# Design review: a minibinder against 5-aminolevulic acid synthase

The target was 5-aminolevulic acid synthase from Paracoccaceae.

Target sequence: MRLKTIGLAAGLMLASTALVSAQDIQAESYQLDGVQITVIAHPFLAEDELMTLRLVGQNRDALELFVPDGPGYAALAIAPEEGFVRNGVPVDSAIAISGLQDIDTARASALEACDAARQTTQNCVVALEVAPR

Starting minibinder, 84 residues: SEEELEEIRKKYEEVAEEAREYEEEEYEKIKSKKARRIFSLLVSMLALPRYSLRNADEATAKKYLEGGKKFLKFIKEMYEELAQ

This is the structural model for those sequences.
Amino acid sequence: MRLKTIGLAAGLMLASTALVSAQDIQAESYQLDGVQITVIAHPFLAEDELMTLRLVGQNRDALELFVPDGPGYAALAIAPEEGFVRNGVPVDSAIAISGLQDIDTARASALEACDAARQTTQNCVVALEVAPR
Amino acid sequence: SEEELEEIRKKYEEVAEEAREYEEEEYEKIKSKKARRIFSLLVSMLALPRYSLRNADEATAKKYLEGGKKFLKFIKEMYEELAQ
């Protein structure tokens, strides 16, 4: 009757605290000419997609696509099931927003635009962020 | 002016179209499947600023156009490395 130890220990440890601590989606930061670029390595990104984001995040001319007018925050949002290219065509849901006043606004704007354009059910996620240093 | 802004947007689309035409001509010359996919992804990334470009004022739109031109140059430079 005083077997409380079984229920107590099992319940707390099996609350899967380790599982909730989570699969960390790896973020990779780069510094380039007064900006910080963060590439978010979501598991759904194919190796070539992730490598492409890394190439862009490390090249000044490529980065101009996202931060054309100097200091400002930017984010790229992608639908997990759609990526960049589907059936050989650029994907309408992959959207970058730039020139914003803070990273939270850039994230929210990119996610809203991506979610409005996606044709699949999974919510969009941010794959790349740019912030002034 | 609205006419100048729309001309800038049209010029951006011409840059993106030049990149797509370049891809169509050069894609099959790349031997590596991985390199081909990276090349195609880079070309597709020119579509990413369109939402912001539609909402930009004239000064900002000119900067997007310059960014697009720089990115096209980057694509062509990467092609030289990918086409091995």

All structures and effects on binding described here are a prediction model's estimates, presumably reasonable but not measured.

## P49K

The first candidate carried P49K, in the binder's second helix, and was predicted to bind more weakly than the starting design. Pro49 had rested against the target's Leu65. Lysine kept that contact and added hydrogen bonds to the Leu65 backbone and target Ser98, but the neighboring binder residue, Leu48, lost its contact with target Phe66. The new bonds may not have repaid the cost of disturbed packing and a charge beside nonpolar residues. Proline was kept.

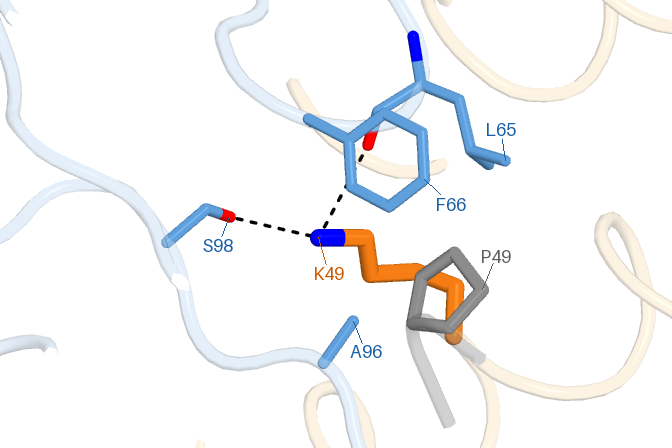
P49K beside target Leu65, Phe66, Ala96 and Ser98, with the old side chain in gray, the new one in orange and target residues in blue. Only one of the repeated predictions is pictured each time, with dashes for its possible hydrogen bonds; the text follows the consensus of the predictions, so the two can differ.

## Y51S

Y51S, also in the second helix, was predicted to be neutral. The tyrosine had lain against target Ile95, Ile97 and Ala113, whereas serine found no consistent partner. The contacts do not explain why losing the ring cost so little. The starting design remained the best so far.

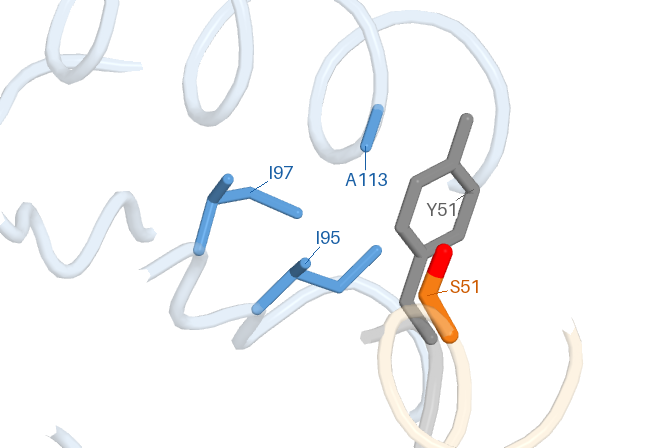
Y51S with the target's Ile95, Ile97 and Ala113.

## L48K

Predicted affinity was much lower with L48K. This second-helix leucine had sat among target Phe66, Leu76 and Ala94, and with lysine there the binder could not be placed reliably on the target. A likely reason is that a charged group is costly to bury in such a hydrophobic patch. The candidate was dropped.

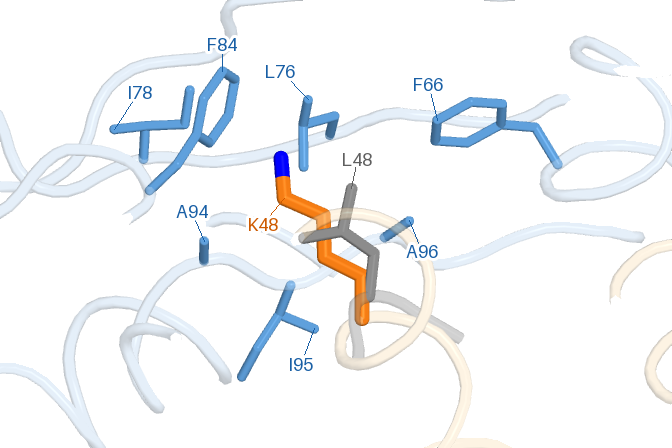
L48K laid onto the earlier design's pose, among target residues including Phe66, Leu76, Phe84 and Ala94.

## S44V

The second-helix substitution S44V left the modelled interaction about as strong as before. Serine had touched target Val85, and valine extended this to Gly88, Val89 and Pro90. New polar contacts appeared elsewhere, including salt bridges from binder Arg37 to target Glu49 and from binder Lys63 to target Asp69. However, binder Leu42 lost target Thr52, and binder Met45 lost target Val56 and Phe66. The gains and losses may have cancelled out, and valine was not adopted.

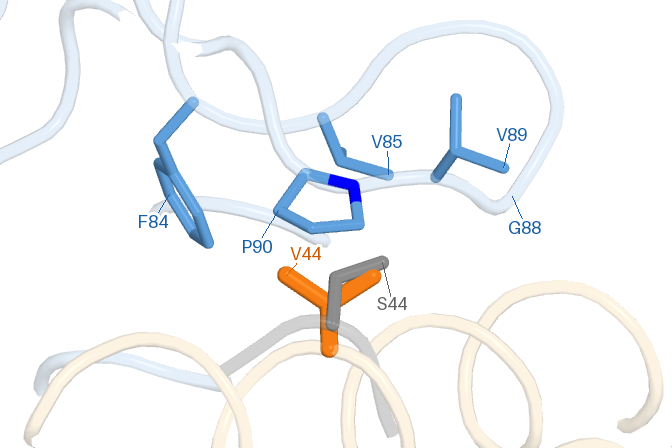
S44V next to target Phe84, Val85, Gly88, Val89 and Pro90.

## M45I

M45I, in the second helix, was computed to be unfavorable. Methionine had reached target Val56 and Phe66, while isoleucine met Thr52, Leu55 and Val56 without reaching Phe66. Among other rearrangements, binder Leu48 lost target Leu76, although binder Thr60 and Lys63 gained polar contacts with target Asp69. A shorter, branched side chain probably could not follow the same path as flexible methionine. Met45 stayed.

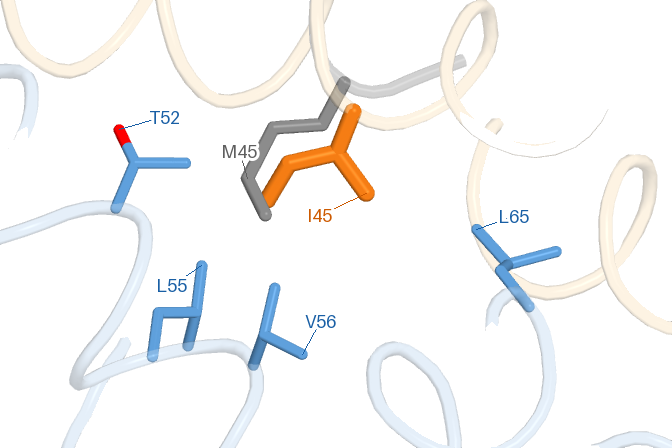
M45I with target Thr52, Leu55, Val56 and Leu65, the old binder laid onto the new pose.

## L41A

Shortening a second-helix side chain with L41A was predicted to strengthen binding. Leucine had pressed against target Asp48, Glu49 and Thr52, and alanine touched target Val85 instead. Binder Arg37 lost its salt bridge to target Asp48, and binder Phe71 lost target Val56, so the contacts alone do not account for the gain. Perhaps a bulky hydrophobic group suited the acidic surface poorly, and a methyl group let the helix settle more comfortably. This candidate became the best design so far.

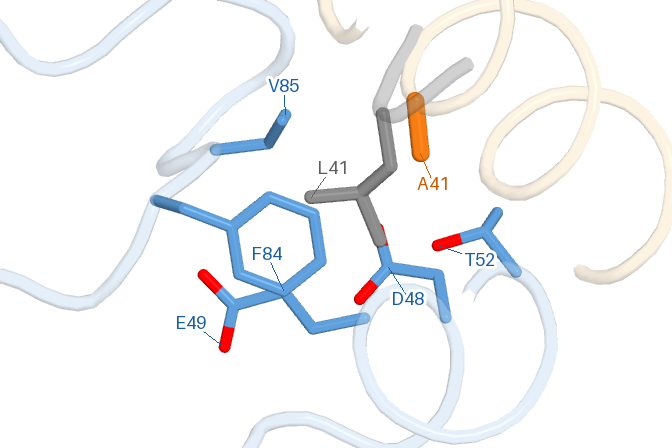
L41A with target Asp48, Glu49, Thr52, Phe84 and Val85.

## M45H and A47V

Added together to the L41A design, the second-helix substitutions M45H and A47V were predicted to be deleterious. In that design, Met45 had contacted target Thr52, Val56, Phe66 and Phe84. Histidine kept Thr52 but exchanged the others for Leu55, Ala62 and Leu65, with a hydrogen bond to the Ala62 backbone. Binder Val47 touched target Pro90, as alanine had. The binder shifted on the target, and its Lys34 lost a salt bridge to target Glu47. Losing methionine's aromatic partners is a plausible cause, but the two effects could not be separated. Neither substitution was kept.

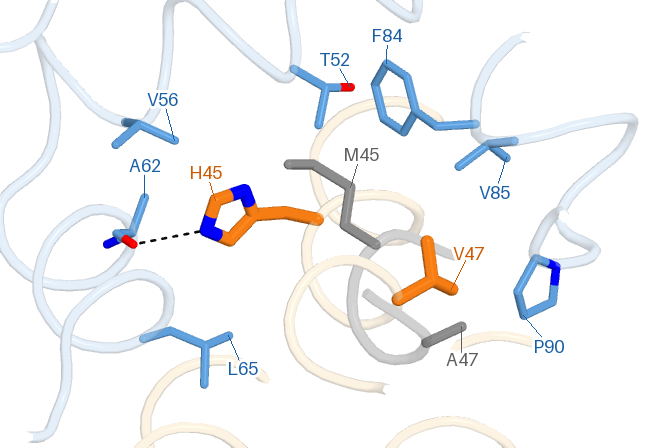
M45H and A47V among target residues including Thr52, Ala62, Leu65, Phe84 and Pro90.

## M45Y

With M45Y, the modelled interaction got weaker. Tyrosine retained target Val56 and Phe66, added Ala62 and Leu65, and formed a hydrogen bond to the Ala62 backbone, but gave up Thr52 and Phe84. Nearby, binder Leu42 lost target Thr52 and binder Leu48 lost target Phe66. Taken with the isoleucine and histidine candidates, this suggested that the site accommodates a flexible, unbranched chain better than a branch or ring. The L41A design remained the best so far.

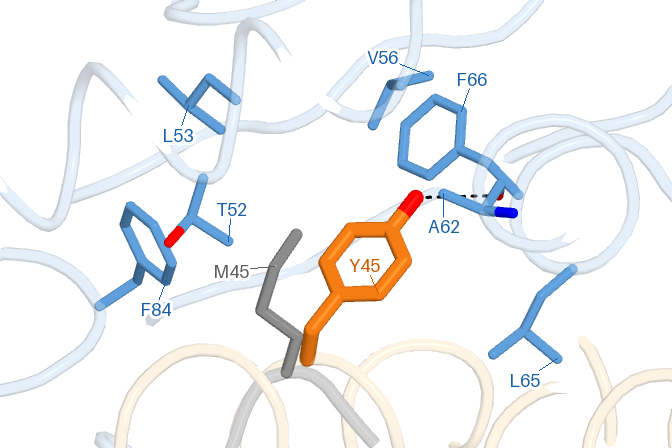
M45Y with target residues including Thr52, Val56, Ala62, Phe66 and Phe84.

## S52F

S52F, in the second helix, lowered predicted affinity. The serine had formed a hydrogen bond to the backbone of Ala96, on a target strand. Phenylalanine replaced that bond with packing against target Ala96 and Ile97. Binder Leu48 also lost target Phe84, though binder Ala41 and Phe71 gained contacts. This stretch of target backbone appeared to prefer a small polar partner to a large ring, and serine was retained.

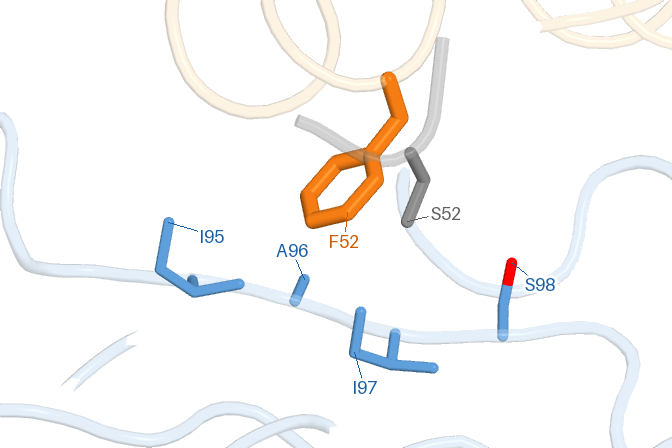
S52F alongside target Ile95, Ala96, Ile97 and Ser98.

## L48T

L48T was predicted to be beneficial. Leucine had contacted target Phe66, Leu76, Phe84 and Ala94. Threonine kept only Leu76 and Ala94, but its backbone formed a hydrogen bond with the backbone of target Ala96. Elsewhere, binder Ala41, Tyr64 and Phe71 gained packing against target Thr52, Ser98 and Val56, respectively, while binder Ser44 lost a hydrogen bond to target Gly88. Since the new bond did not involve threonine's hydroxyl, the benefit may have come from a compact, uncharged side chain letting the main chains approach. L48T was carried forward with L41A.

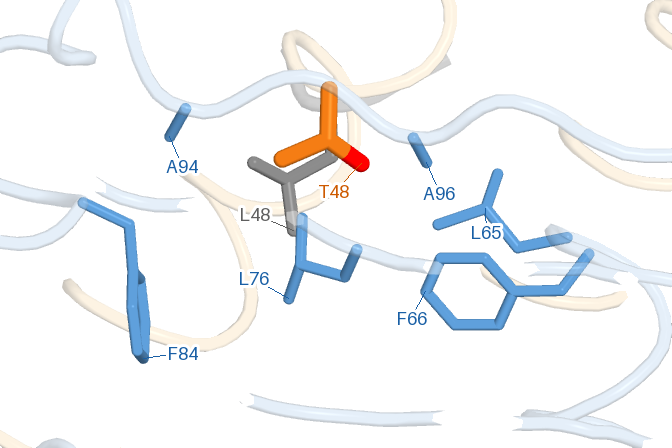
L48T among target Leu65, Phe66, Leu76, Phe84, Ala94 and Ala96.

## Y64K and F74R

The pair Y64K and F74R, in the binder's third helix, was computed to be strongly unfavorable. Tyr64 had touched target Ser98 and formed a hydrogen bond with it, while Phe74 had covered target Leu55, Asn59 and Ala62. With both rings replaced by flexible, positively charged chains, no dependable bound arrangement emerged. Aromatic packing probably helped seat this helix, though either substitution or both could have been responsible. Both were discarded.

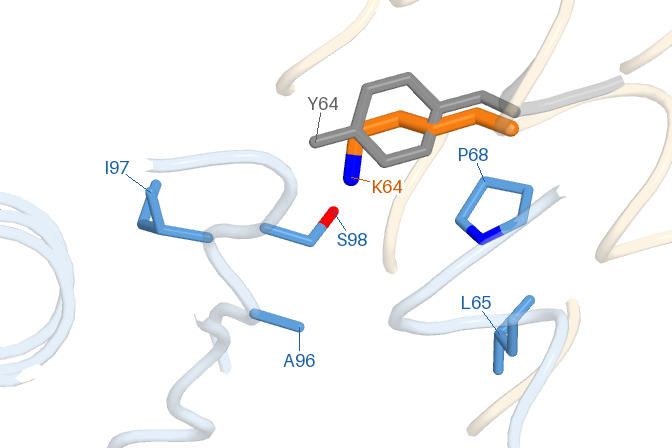
Y64K laid onto the earlier design's pose, near target Leu65, Pro68 and Ser98.

## G67N

The modelled interaction weakened with G67N, in the third helix. Glycine had only grazed target Glu64 and Leu65. Asparagine lay against Glu64 and formed a hydrogen bond to its backbone, but binder Lys70 lost its own contact with that residue, and binder Tyr64 lost its packing against target Ser98. The absence of a side chain may have been what allowed these neighbors to sit close to the target. Glycine stayed.

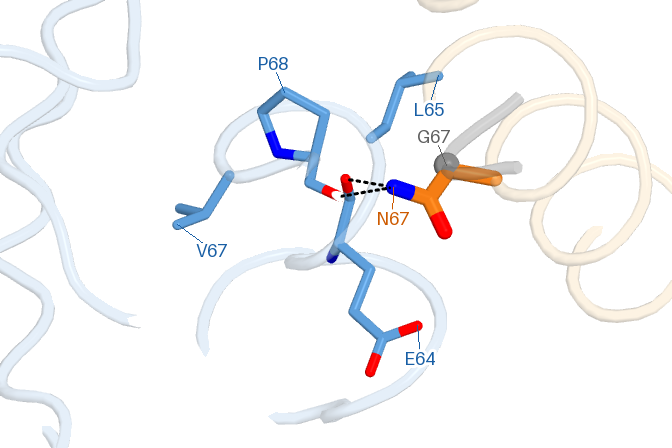
G67N facing target Glu64, Leu65, Val67 and Pro68.

## K34L

Predicted affinity was higher with K34L, in the second helix. Lysine had contacted target Glu47 and formed a salt bridge with it. Leucine gave up the charge pair but lay against target Glu47, Asp48 and Met51. An exposed salt bridge often contributes little because water competes for both partners, so nonpolar contact extending to Met51 may have been worth more. K34L joined L41A and L48T in the best design so far.

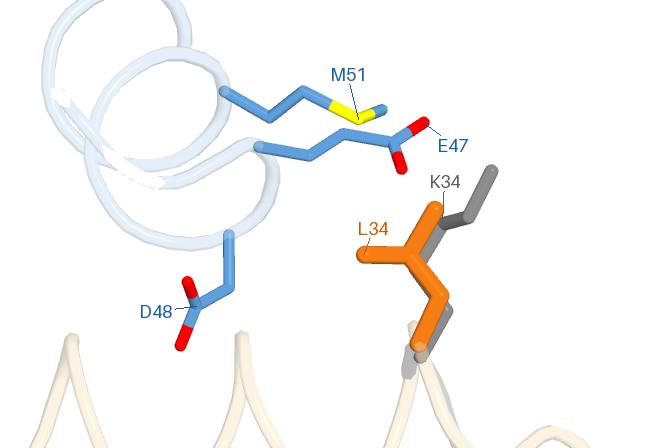
K34L with target Glu47, Asp48 and Met51.

## S40E and F71H

Combining S40E in the second helix with F71H in the third was predicted to weaken binding. Ser40 had been in marginal contact with target Val85 and Gly88, and glutamate rested against Gly88. Phe71 had covered target Val56, Ala62 and Leu65; histidine lost Val56 while adding a hydrogen bond to the Ala62 backbone. Binder Arg37 also lost a salt bridge to target Asp48. A more polar ring may have suited the hydrophobic patch less well, but F71H was not tested alone. The candidate was set aside.

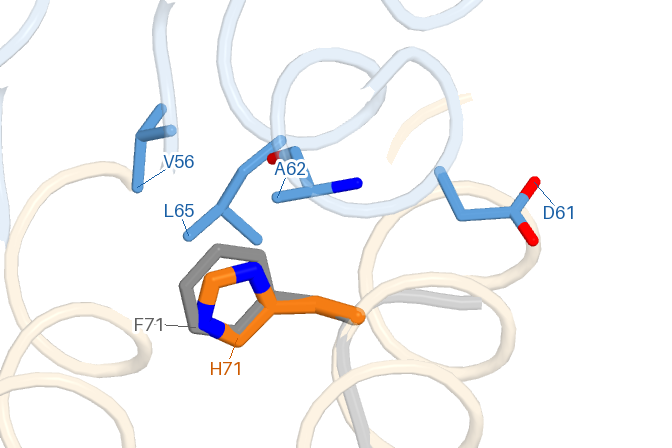
F71H against target Val56, Asp61, Ala62 and Leu65.

## S40E and S44A

Combining S40E with its second-helix neighbor S44A was computed to be favorable. Glu40 only brushed target Val85, remaining as peripheral as serine had been. Ser44 had touched target Val85 and Pro90, whereas alanine met Phe84 and Pro90, and binder Met45 gained contact with target Leu76. Alanine is small, nonpolar and well suited to helices, which could explain a better fit against this loop, although neither substitution was isolated. Both were carried forward.

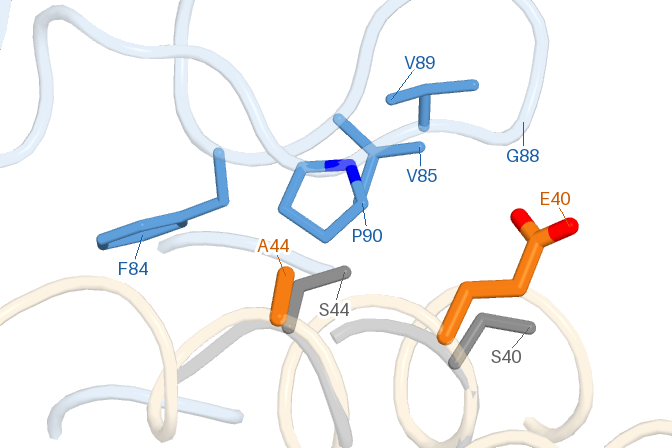
S44A and S40E beside target Phe84, Val85, Gly88, Val89 and Pro90.

## T48W

T48W was predicted to be highly deleterious. Threonine had contacted target Leu76 and Ala94 and made the backbone hydrogen bond to Ala96. Tryptophan reached target Phe66, Leu76 and Phe84, but lost Ala94 and that bond. Binder Ala41 and Ala44 both lost target Phe84, and binder Met45 lost target Leu76. The large ring probably wedged the helix away from the target, suggesting that size mattered here as well as charge. Thr48 was retained.

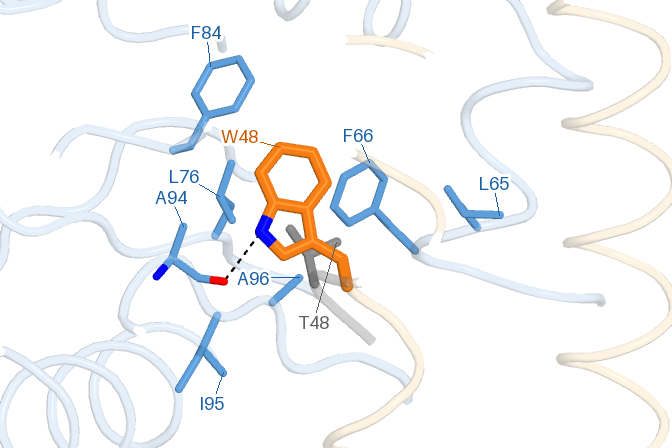
T48W among target residues including Phe66, Leu76, Phe84, Ala94 and Ala96.

## L42E

The modelled interaction became far weaker with L42E, in the second helix. Leucine had rested on target Thr52, while glutamate contacted target Leu55 and the binder moved on the target. Despite some new contacts, binder Met45 lost target Leu76, and binder Phe71 and Phe74 both lost target Val56. A carboxylate on this largely nonpolar face probably unsettled both binding helices. The substitution was rejected.

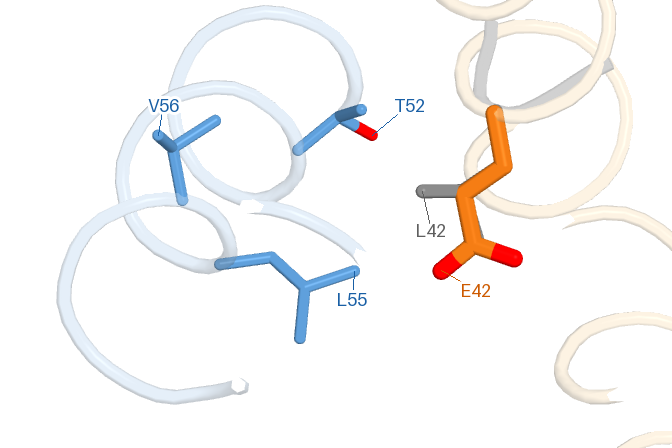
L42E next to target Thr52, Leu55 and Val56.

## The resulting design

The best design overall carried K34L, S40E, L41A, S44A and L48T. Its predicted binding was far stronger than that of the starting design, and its interface was modelled with confidence.

Final sequence: SEEELEEIRKKYEEVAEEAREYEEEEYEKIKSKLARRIFEALVAMLATPRYSLRNADEATAKKYLEGGKKFLKFIKEMYEELAQ

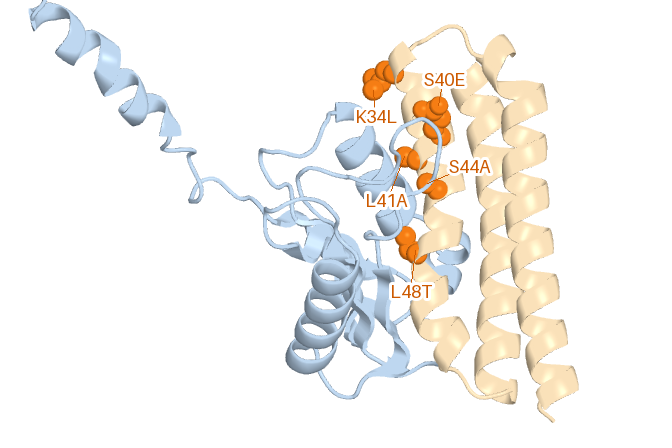
The whole final complex, with the target in pale blue, the binder in pale orange and side chains that differ from the start as orange spheres.

## What this target wants from a binder

Along the binder's second helix, the predictions favored compact, uncharged residues at the center of the interface. Ala41 and Ala44 lay against target Phe84, and Thr48 met target Leu76 and Ala94 while bonding through its backbone to Ala96. Ala44 was favored only as part of a pair with Glu40. Around them, the preferred side chains were nonpolar: Leu34 near target Met51, Leu42 on target Thr52, flexible Met45 reaching target Leu76 and Phe84, and Pro49 on target Leu65. Binder position 52 favored a small hydrogen-bonding residue, while the ring of binder Tyr51 appeared dispensable in the starting design.

On the third helix, the predictions favored keeping Gly67 and the aromatic residues, with Tyr64 against target Pro68, and Phe71 and Phe74 over target Val56 and Ala62. The evidence for those rings came only from paired substitutions.

The predictions argued most strongly against lysine or tryptophan at binder position 48, glutamate at 42, and positive charges at 64 and 74 together. They also discouraged trading packing for a new side-chain hydrogen bond: candidates that gained one to the backbone of target Ala62, Glu64 or Leu65 all had lower predicted affinity.